# A minibinder for ribosomal protein bL20

Our target is large ribosomal subunit protein bL20 from Coxiella burnetii.

Here is its sequence: MPRVKRGVTARARHKKVLTKAKGYYGARSRVFRVAKQAVIKAAQYAYRDRKQRKRQFRALWIVRINAAAREHGLSYSRLINGLMKASVAIDRKNLAELAVYDKAAFGKLAEKAKQALGG

And here is our starting binder: SDEAVIQMVEDIAETGLSDMDYDEVRQFIVIVAEKVESEEGFIRALELILRFLKRLHRETDDPEKKKSYGERIAVVEKALGILRKARANQ

Structure prediction before any mutation:
């Protein structure tokens, strides 16, 4: 009668899961979280007053554009360089809005950029 | 994941960092901080940002741009200093 080593197999599977979870949890350790918050606070300290924290984050526009550009096989840098080569004048705010709200229009701009980079 | 954050930084770095002023680099550091999952990943992302900013600083002949890139570099170096000090105290 083959005795299934369910305890050993389940334990090995638990150890593998616990090891991965521990690695993930260790990356979010309390020391790291405190250090991360210190970096965030230091970055925000340069703002002149609290009102500036409520302004639109231009860096977030760029991150959003990059995410949309990746759907078309481009990086942010390549999209912007391609649009400049194609003489397409669009600011980052409007480009970010297209990336979120009008994917068809963004796709046409991505194609223009690809063609300008390839040409 | 930390690899996705590194890829995002690489995608943005050459043109996106030149598009950001020093306040916007601070915003970007906050975005990176909120997305990384490990101290090592955060340090790697900041070192990559710093490497690109130093290249931009070295390659420009415009004194105003050179000063501006220097200010952005200082922002990233301060963030790295905080992380490295925290690591040393563990």
């Amino acid at each position: 009668m083959p005795r299934v080593k369910r305890g050993v197999t389940a334990r090995a599977r638990h150890k593998k899961v616990l090891t991965k979870a521990k690695g993930y949890y260790g990356a979010r350790s309390r020391v790291f979280r405190v250090a991360k918050q210190a970096v965030i606070k230091a970055a925000q300290y340069a703002y002149r007053d609290r009102k500036q924290r409520k302004r639109q984050f231009r860096a977030l526009w760029i991150v959003r554009i990059n995410a949309a550009a990746r759907e078309h096989g481009l990086s942010y840098s390549r999209l912007i360089n391609g649009l400049m080569k194609a003489s397409v004048a669009i600011d980052r705010k409007n480009l970010a809005e297209l990336a979120v709200y009008d994917k068809a229009a963004f796709g046409k701009l991505a194609e223009k950029a690809k063609q300008a980079l390839g040409g | 994941s930390d690899e996705a954050v590194i890829q995002m930084v690489e995608d943005i770095a050459e043109t996106g960092l030149s598009d950001m002023d020093y306040d916007e680099v601070r915003q970007f550091i906050v975005i990176v901080a909120e997305k990384v999952e490990s101290e090592e990943g955060f340090i790697r992302a900041l070192e990559l940002i710093l490497r690109f900013l130093k290249r931009l600083h070295r390659e420009t002949d415009d004194p105003e741009k050179k000063k501006s890139y220097g200010e952005r570099i200082a922002v990233v170096e301060k963030a790295l200093g905080i992380l490295r000090k925290a690591r040393a105290n563990q």

Every structure and binding outcome I describe is computed rather than measured.

## From target S77 to the helix around A43

We begin with E14D, where the binder's glutamate only grazes target S77. Upon this substitution, the complex is predicted to form about as readily. The aspartate also just brushes S77, so length probably matters little at this edge. The starting design remains the running best.

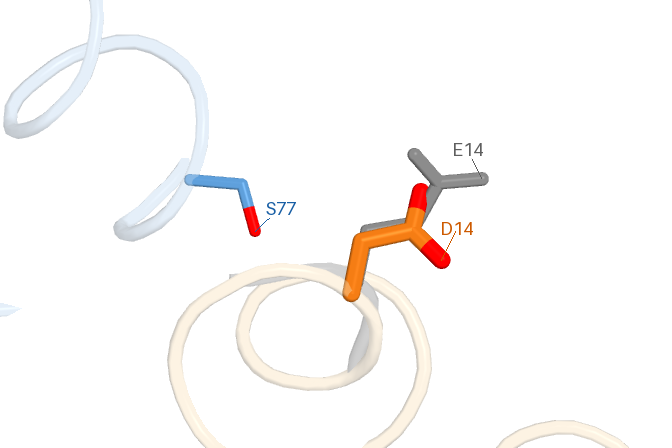
E14D beside target S77, with the old side chain in gray, the new one in orange and target residues in blue. These views use one predicted model apiece and draw its polar contacts as dashes; the discussion ignores those that don't recur across predictions.

Next is R26W, replacing a binder arginine that rests on target A43 and A46. This substitution is expected to weaken the complex. Tryptophan keeps both contacts and adds target A42, but binder A33 leaves target K36 and I40. The bulky ring may disturb the fit farther along its helix.

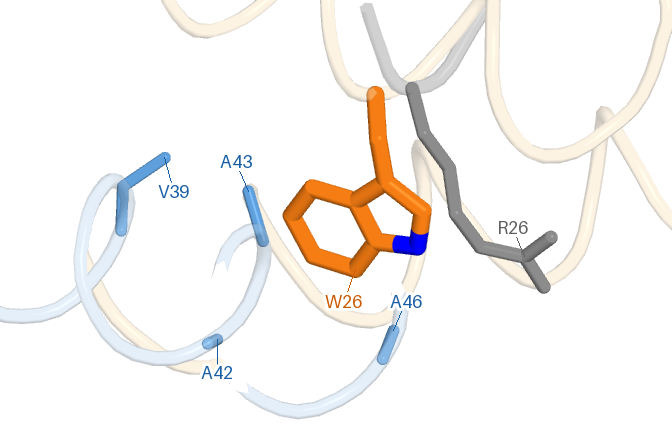
R26W with target V39, A42, A43 and A46.

## Binder acids facing target arginines

In D19E, we lengthen a binder aspartate that hydrogen-bonds to target Y76 and forms a salt bridge with R92. The modelled complex is likely tighter than with the running best, so we carry D19E forward. Both interactions persist, and binder V36 gains a backbone hydrogen bond to target K36. Perhaps the extra methylene reaches the same partners with less strain.

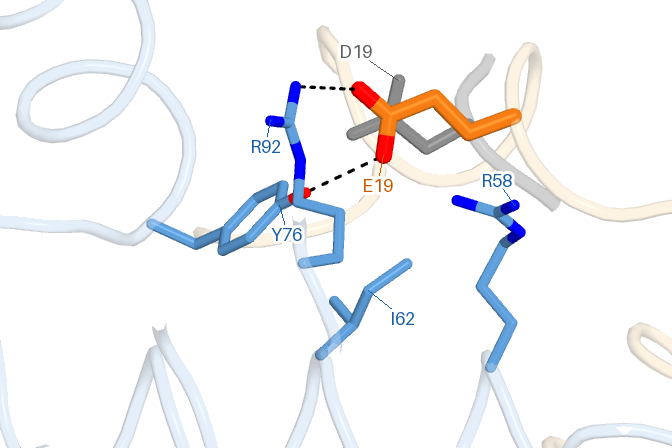
D19E among target R58, I62, Y76 and R92.

D23E lengthens another binder aspartate, this one paired with target R55. Carrying it, the binder is predicted to hold about as well as the running best, so D23 stays. The glutamate lies against target Y47 and Q52, with hydrogen bonds to both, which may just offset the lost salt bridge.

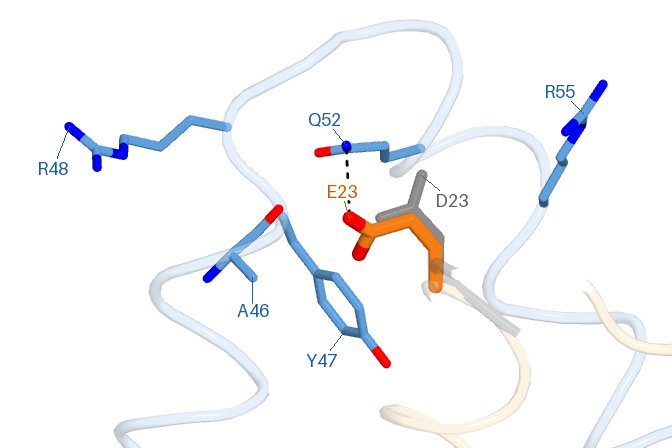
D23E with target Y47, Q52 and R55.

Now take D11V. Binder D11 hydrogen-bonds to target N66, touches S75, pairs with R70 and makes backbone hydrogen bonds with S77. Upon this substitution, the complex is predicted to form far less readily. The mutant cannot be placed reliably, so I have no new contacts to describe. Presumably valine, uncharged and nonpolar, cannot stand in for a carboxylate in that network.

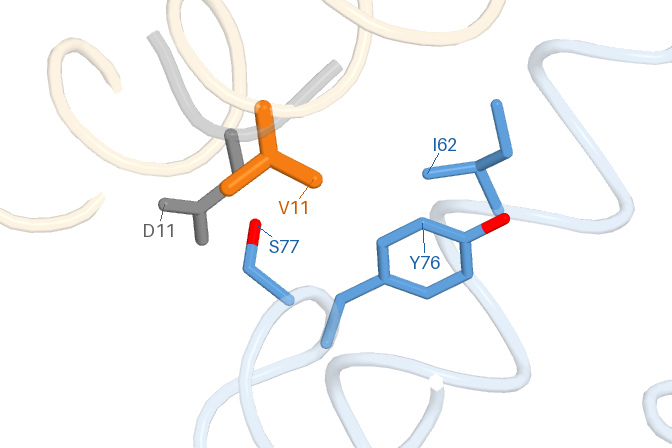
D11V near target I62, Y76 and S77, with the old binder laid onto the new pose.

E24D shortens a binder glutamate that lies against target R58 and pairs with its charge. Note that this is expected to strengthen the complex, so E24D joins D19E in the running best. Aspartate makes the same contacts, which leaves the gain unexplained, although a shorter side chain may have less freedom to lose on binding.

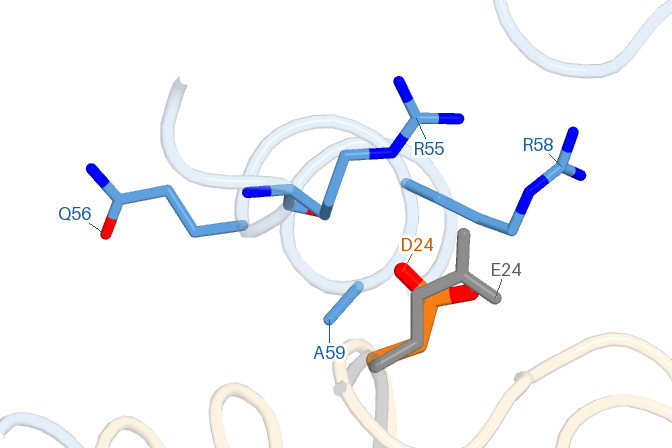
E24D with target R55, Q56, R58 and A59.

## The nonpolar patch around target V63

F28A removes a binder ring that sits on target V63. The modelled complex is likely no different from the running best, and we keep F28. Alanine only skims target A59, suggesting that the ring's contact is dispensable.

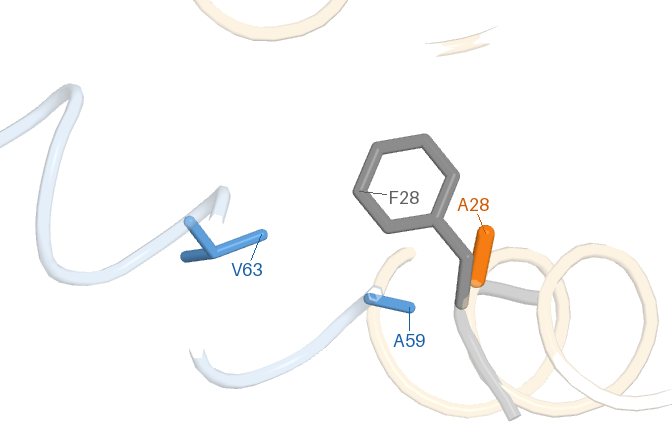
F28A beside target A59 and V63.

With I12D, we replace a binder isoleucine nestled against target I62, V63 and N66. Carrying this substitution, the design is predicted to be a far weaker binder. No trustworthy arrangement of the complex emerges. The likely trouble is the cost of pulling a charge out of water onto a largely nonpolar surface.

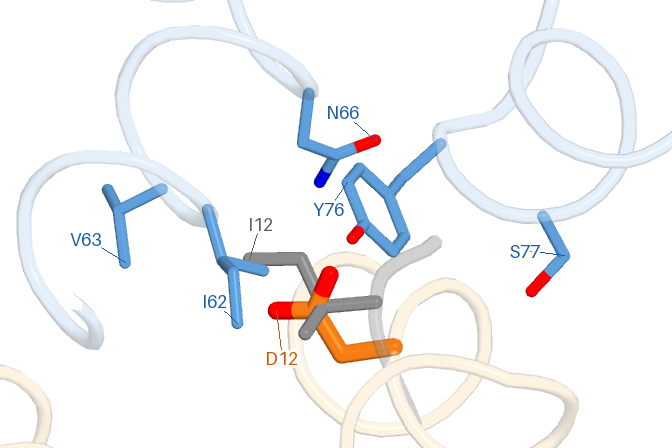
I12D among target I62, V63, N66, Y76 and S77.

F28L returns us to the binder ring on target V63. Upon this substitution, the complex is predicted to form less readily. Leucine scarcely reaches target A59 and V63, and binder I12 loses V63. Since alanine is tolerated, the missing ring is an unlikely cause; leucine's branched shape may unsettle its neighbours.

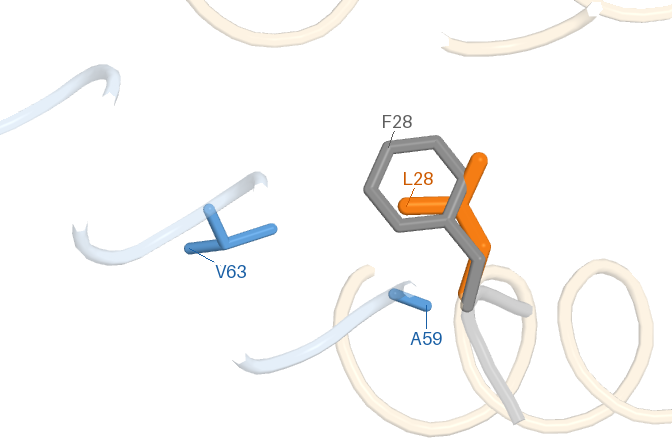
F28L beside target A59 and V63.

I12H again replaces the binder isoleucine against target I62, V63 and N66. This is expected to weaken the complex greatly. Histidine touches target I62, N66 and Y76 but misses V63, while binder D11 loses its salt bridge to target R70. Together with I12D, that suggests this site needs an aliphatic side chain.

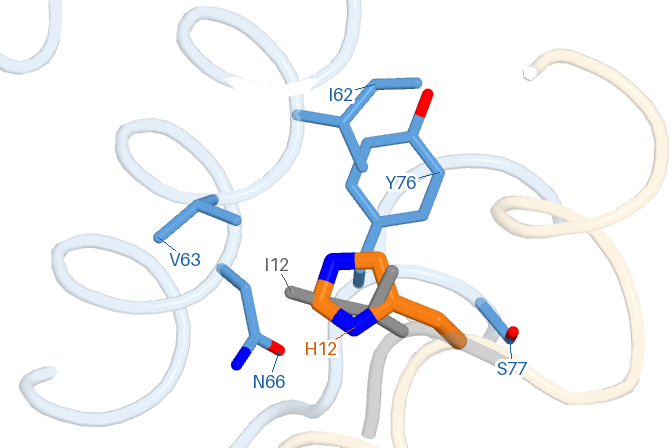
I12H among target I62, V63, N66, Y76 and S77.

## Around target K36 and R58

Consider E34Y, at a binder glutamate in marginal contact with target K36. The modelled complex is likely about as tight as the running best, which we retain. Tyrosine settles on target I40, but binder A33 loses target K36, so the changes may cancel.

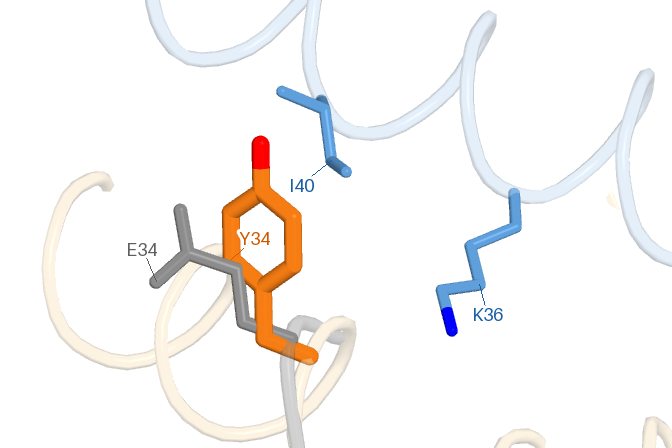
E34Y beside target K36 and I40.

E19V removes the binder glutamate that leans on target Y76, hydrogen-bonds to it and pairs with R92. Carrying valine, the mutant is predicted to bind more weakly. Those interactions give way to a backbone hydrogen bond with target R58. Both acids tried here engage Y76 and R92, so the carboxylate probably matters.

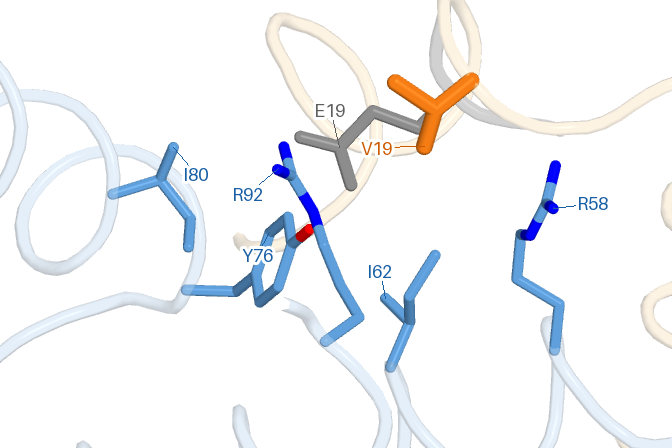
E19V with target R58, Y76 and R92.

D24R reverses the charge of the binder aspartate paired with target R58. Upon this substitution, the complex is predicted to form far less readily. The binder's position becomes too uncertain to read contacts from, but repulsion from target R58 and nearby R55 is a reasonable inference.

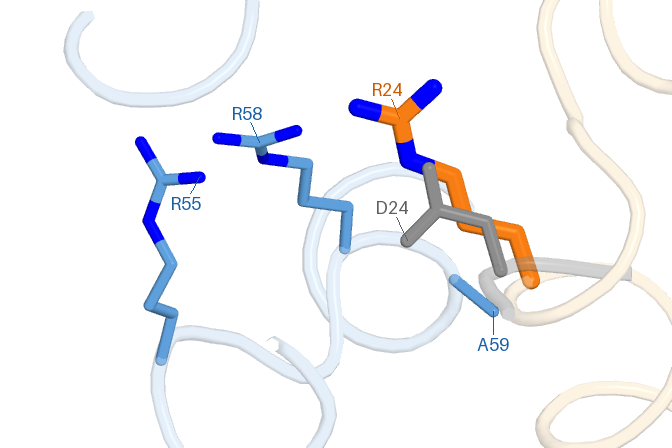
D24R with target R55, R58 and A59.

## Target V39 and the stretch from R58 to V63

In I29M, we exchange a binder isoleucine that just brushes target V39. Note that the substitution is expected to weaken the complex. Methionine touches V39 just as lightly, so that contact explains nothing. Binder M20 and A33 lose target contacts, possibly through altered packing within the binder.

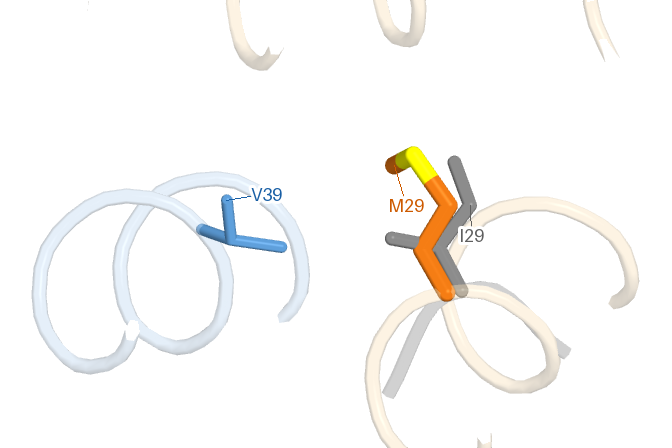
I29M beside target V39.

M8Q replaces a binder methionine resting on target V63. The modelled complex is likely looser than with the running best. Glutamine still reaches V63, but its polar amide is probably a poorer partner for valine. Keeping a contact need not preserve its value.

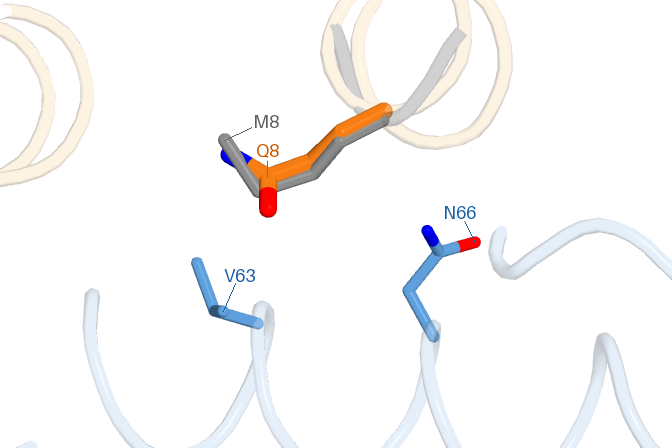
M8Q beside target V63 and N66.

D24Y revisits the binder aspartate that pairs with target R58. Carrying tyrosine, the design is predicted to be a far weaker binder. The new side chain lies against R58 and hydrogen-bonds to it, but offers no negative charge. Across the residues tried here, a compact acid seems to suit this basic stretch best.

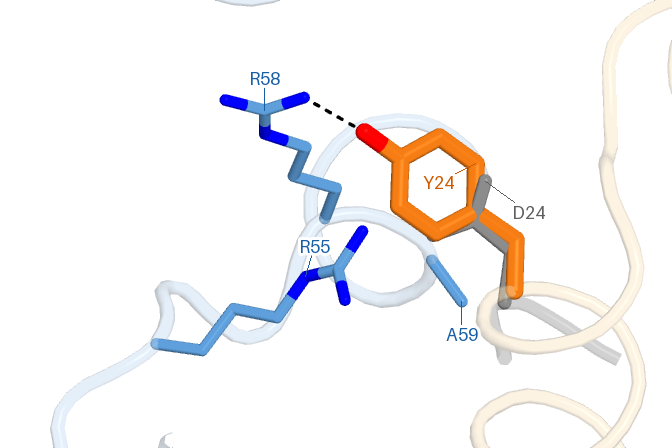
D24Y with target R55, R58 and A59.

## Target F32, binder G81 and the patch at target L60

Now for E39L, where the binder's glutamate lies against target F32. Upon this substitution, the complex is predicted to form more readily, and E39L enters the running best. Leucine keeps the contact, plausibly giving the aromatic ring a better partner than a charged group. Elsewhere, binder D24 trades its salt bridge with target R58 for a hydrogen bond to that residue's backbone.

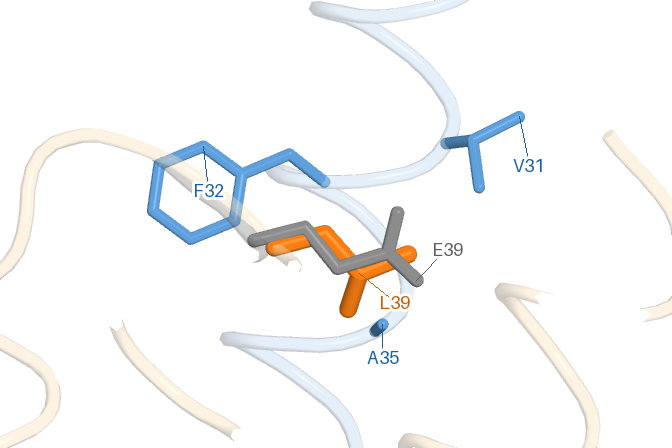
E39L with target V31, F32 and A35.

G81E adds a side chain at a binder glycine with no consistent target contact. This is expected to weaken the complex. Glutamate finds no lasting partner on the target either, so direct contacts do not explain the result; the effect may run through the binder's own helix.

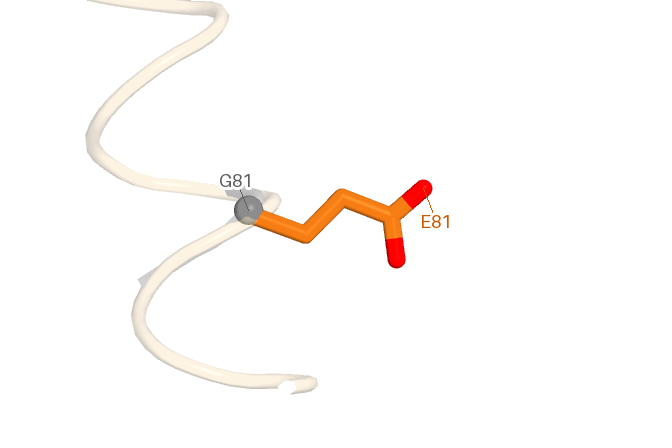
G81E, with no target residue close enough to be drawn.

I31K replaces a binder isoleucine seated on target A59, L60 and V63. The modelled complex is likely far looser than with the running best. Lysine retains only a glancing contact with L60, presumably because its charged tip prefers water to this nonpolar patch.

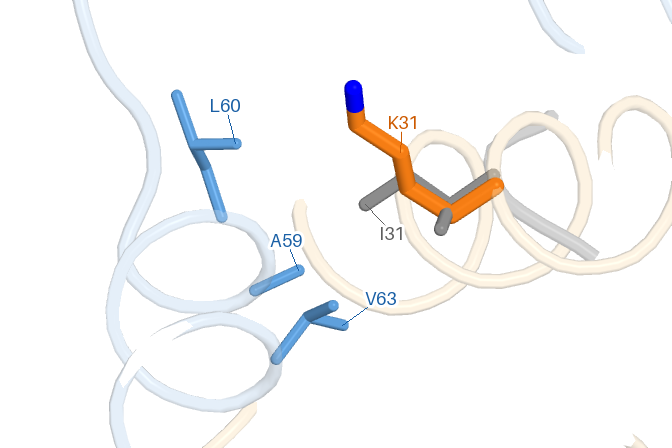
I31K with target A59, L60 and V63.

## The interface as a whole

The best design of the series carries D19E, E24D and E39L. It is predicted to bind far better than the start, with moderate confidence in the modelled interface.

Here is its sequence: SDEAVIQMVEDIAETGLSEMDYDDVRQFIVIVAEKVESLEGFIRALELILRFLKRLHRETDDPEKKKSYGERIAVVEKALGILRKARANQ

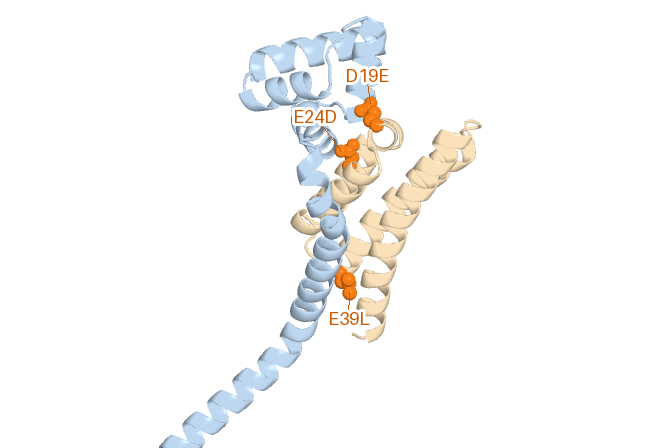
The whole final complex, with the target in pale blue, the binder in pale orange and side chains that differ from the start as orange spheres.

So what does this target want? The predictions favor acids at particular binder positions: aspartate at 11 for target N66 and R70, glutamate at 19 for Y76 and R92, and aspartate at 24 for R55 and R58. Length counts as well as charge, with the longer acid preferred at 19 and the shorter at 24.

They also favor nonpolar binder side chains on the target's nonpolar surfaces: isoleucines at 12 and 31 and methionine at 8 along target A59 to V63, and leucine at 39 against F32. Binder positions 14, 23 and 34 tolerate the substitutions tried, and 28 accepts phenylalanine or alanine.

On the binder, the predictions discourage tryptophan at 26, leucine at 28, methionine at 29 and glutamate at 81. Above all, they favor keeping the acids at 11 and 24, and keeping polar or charged side chains out of 12 and 31.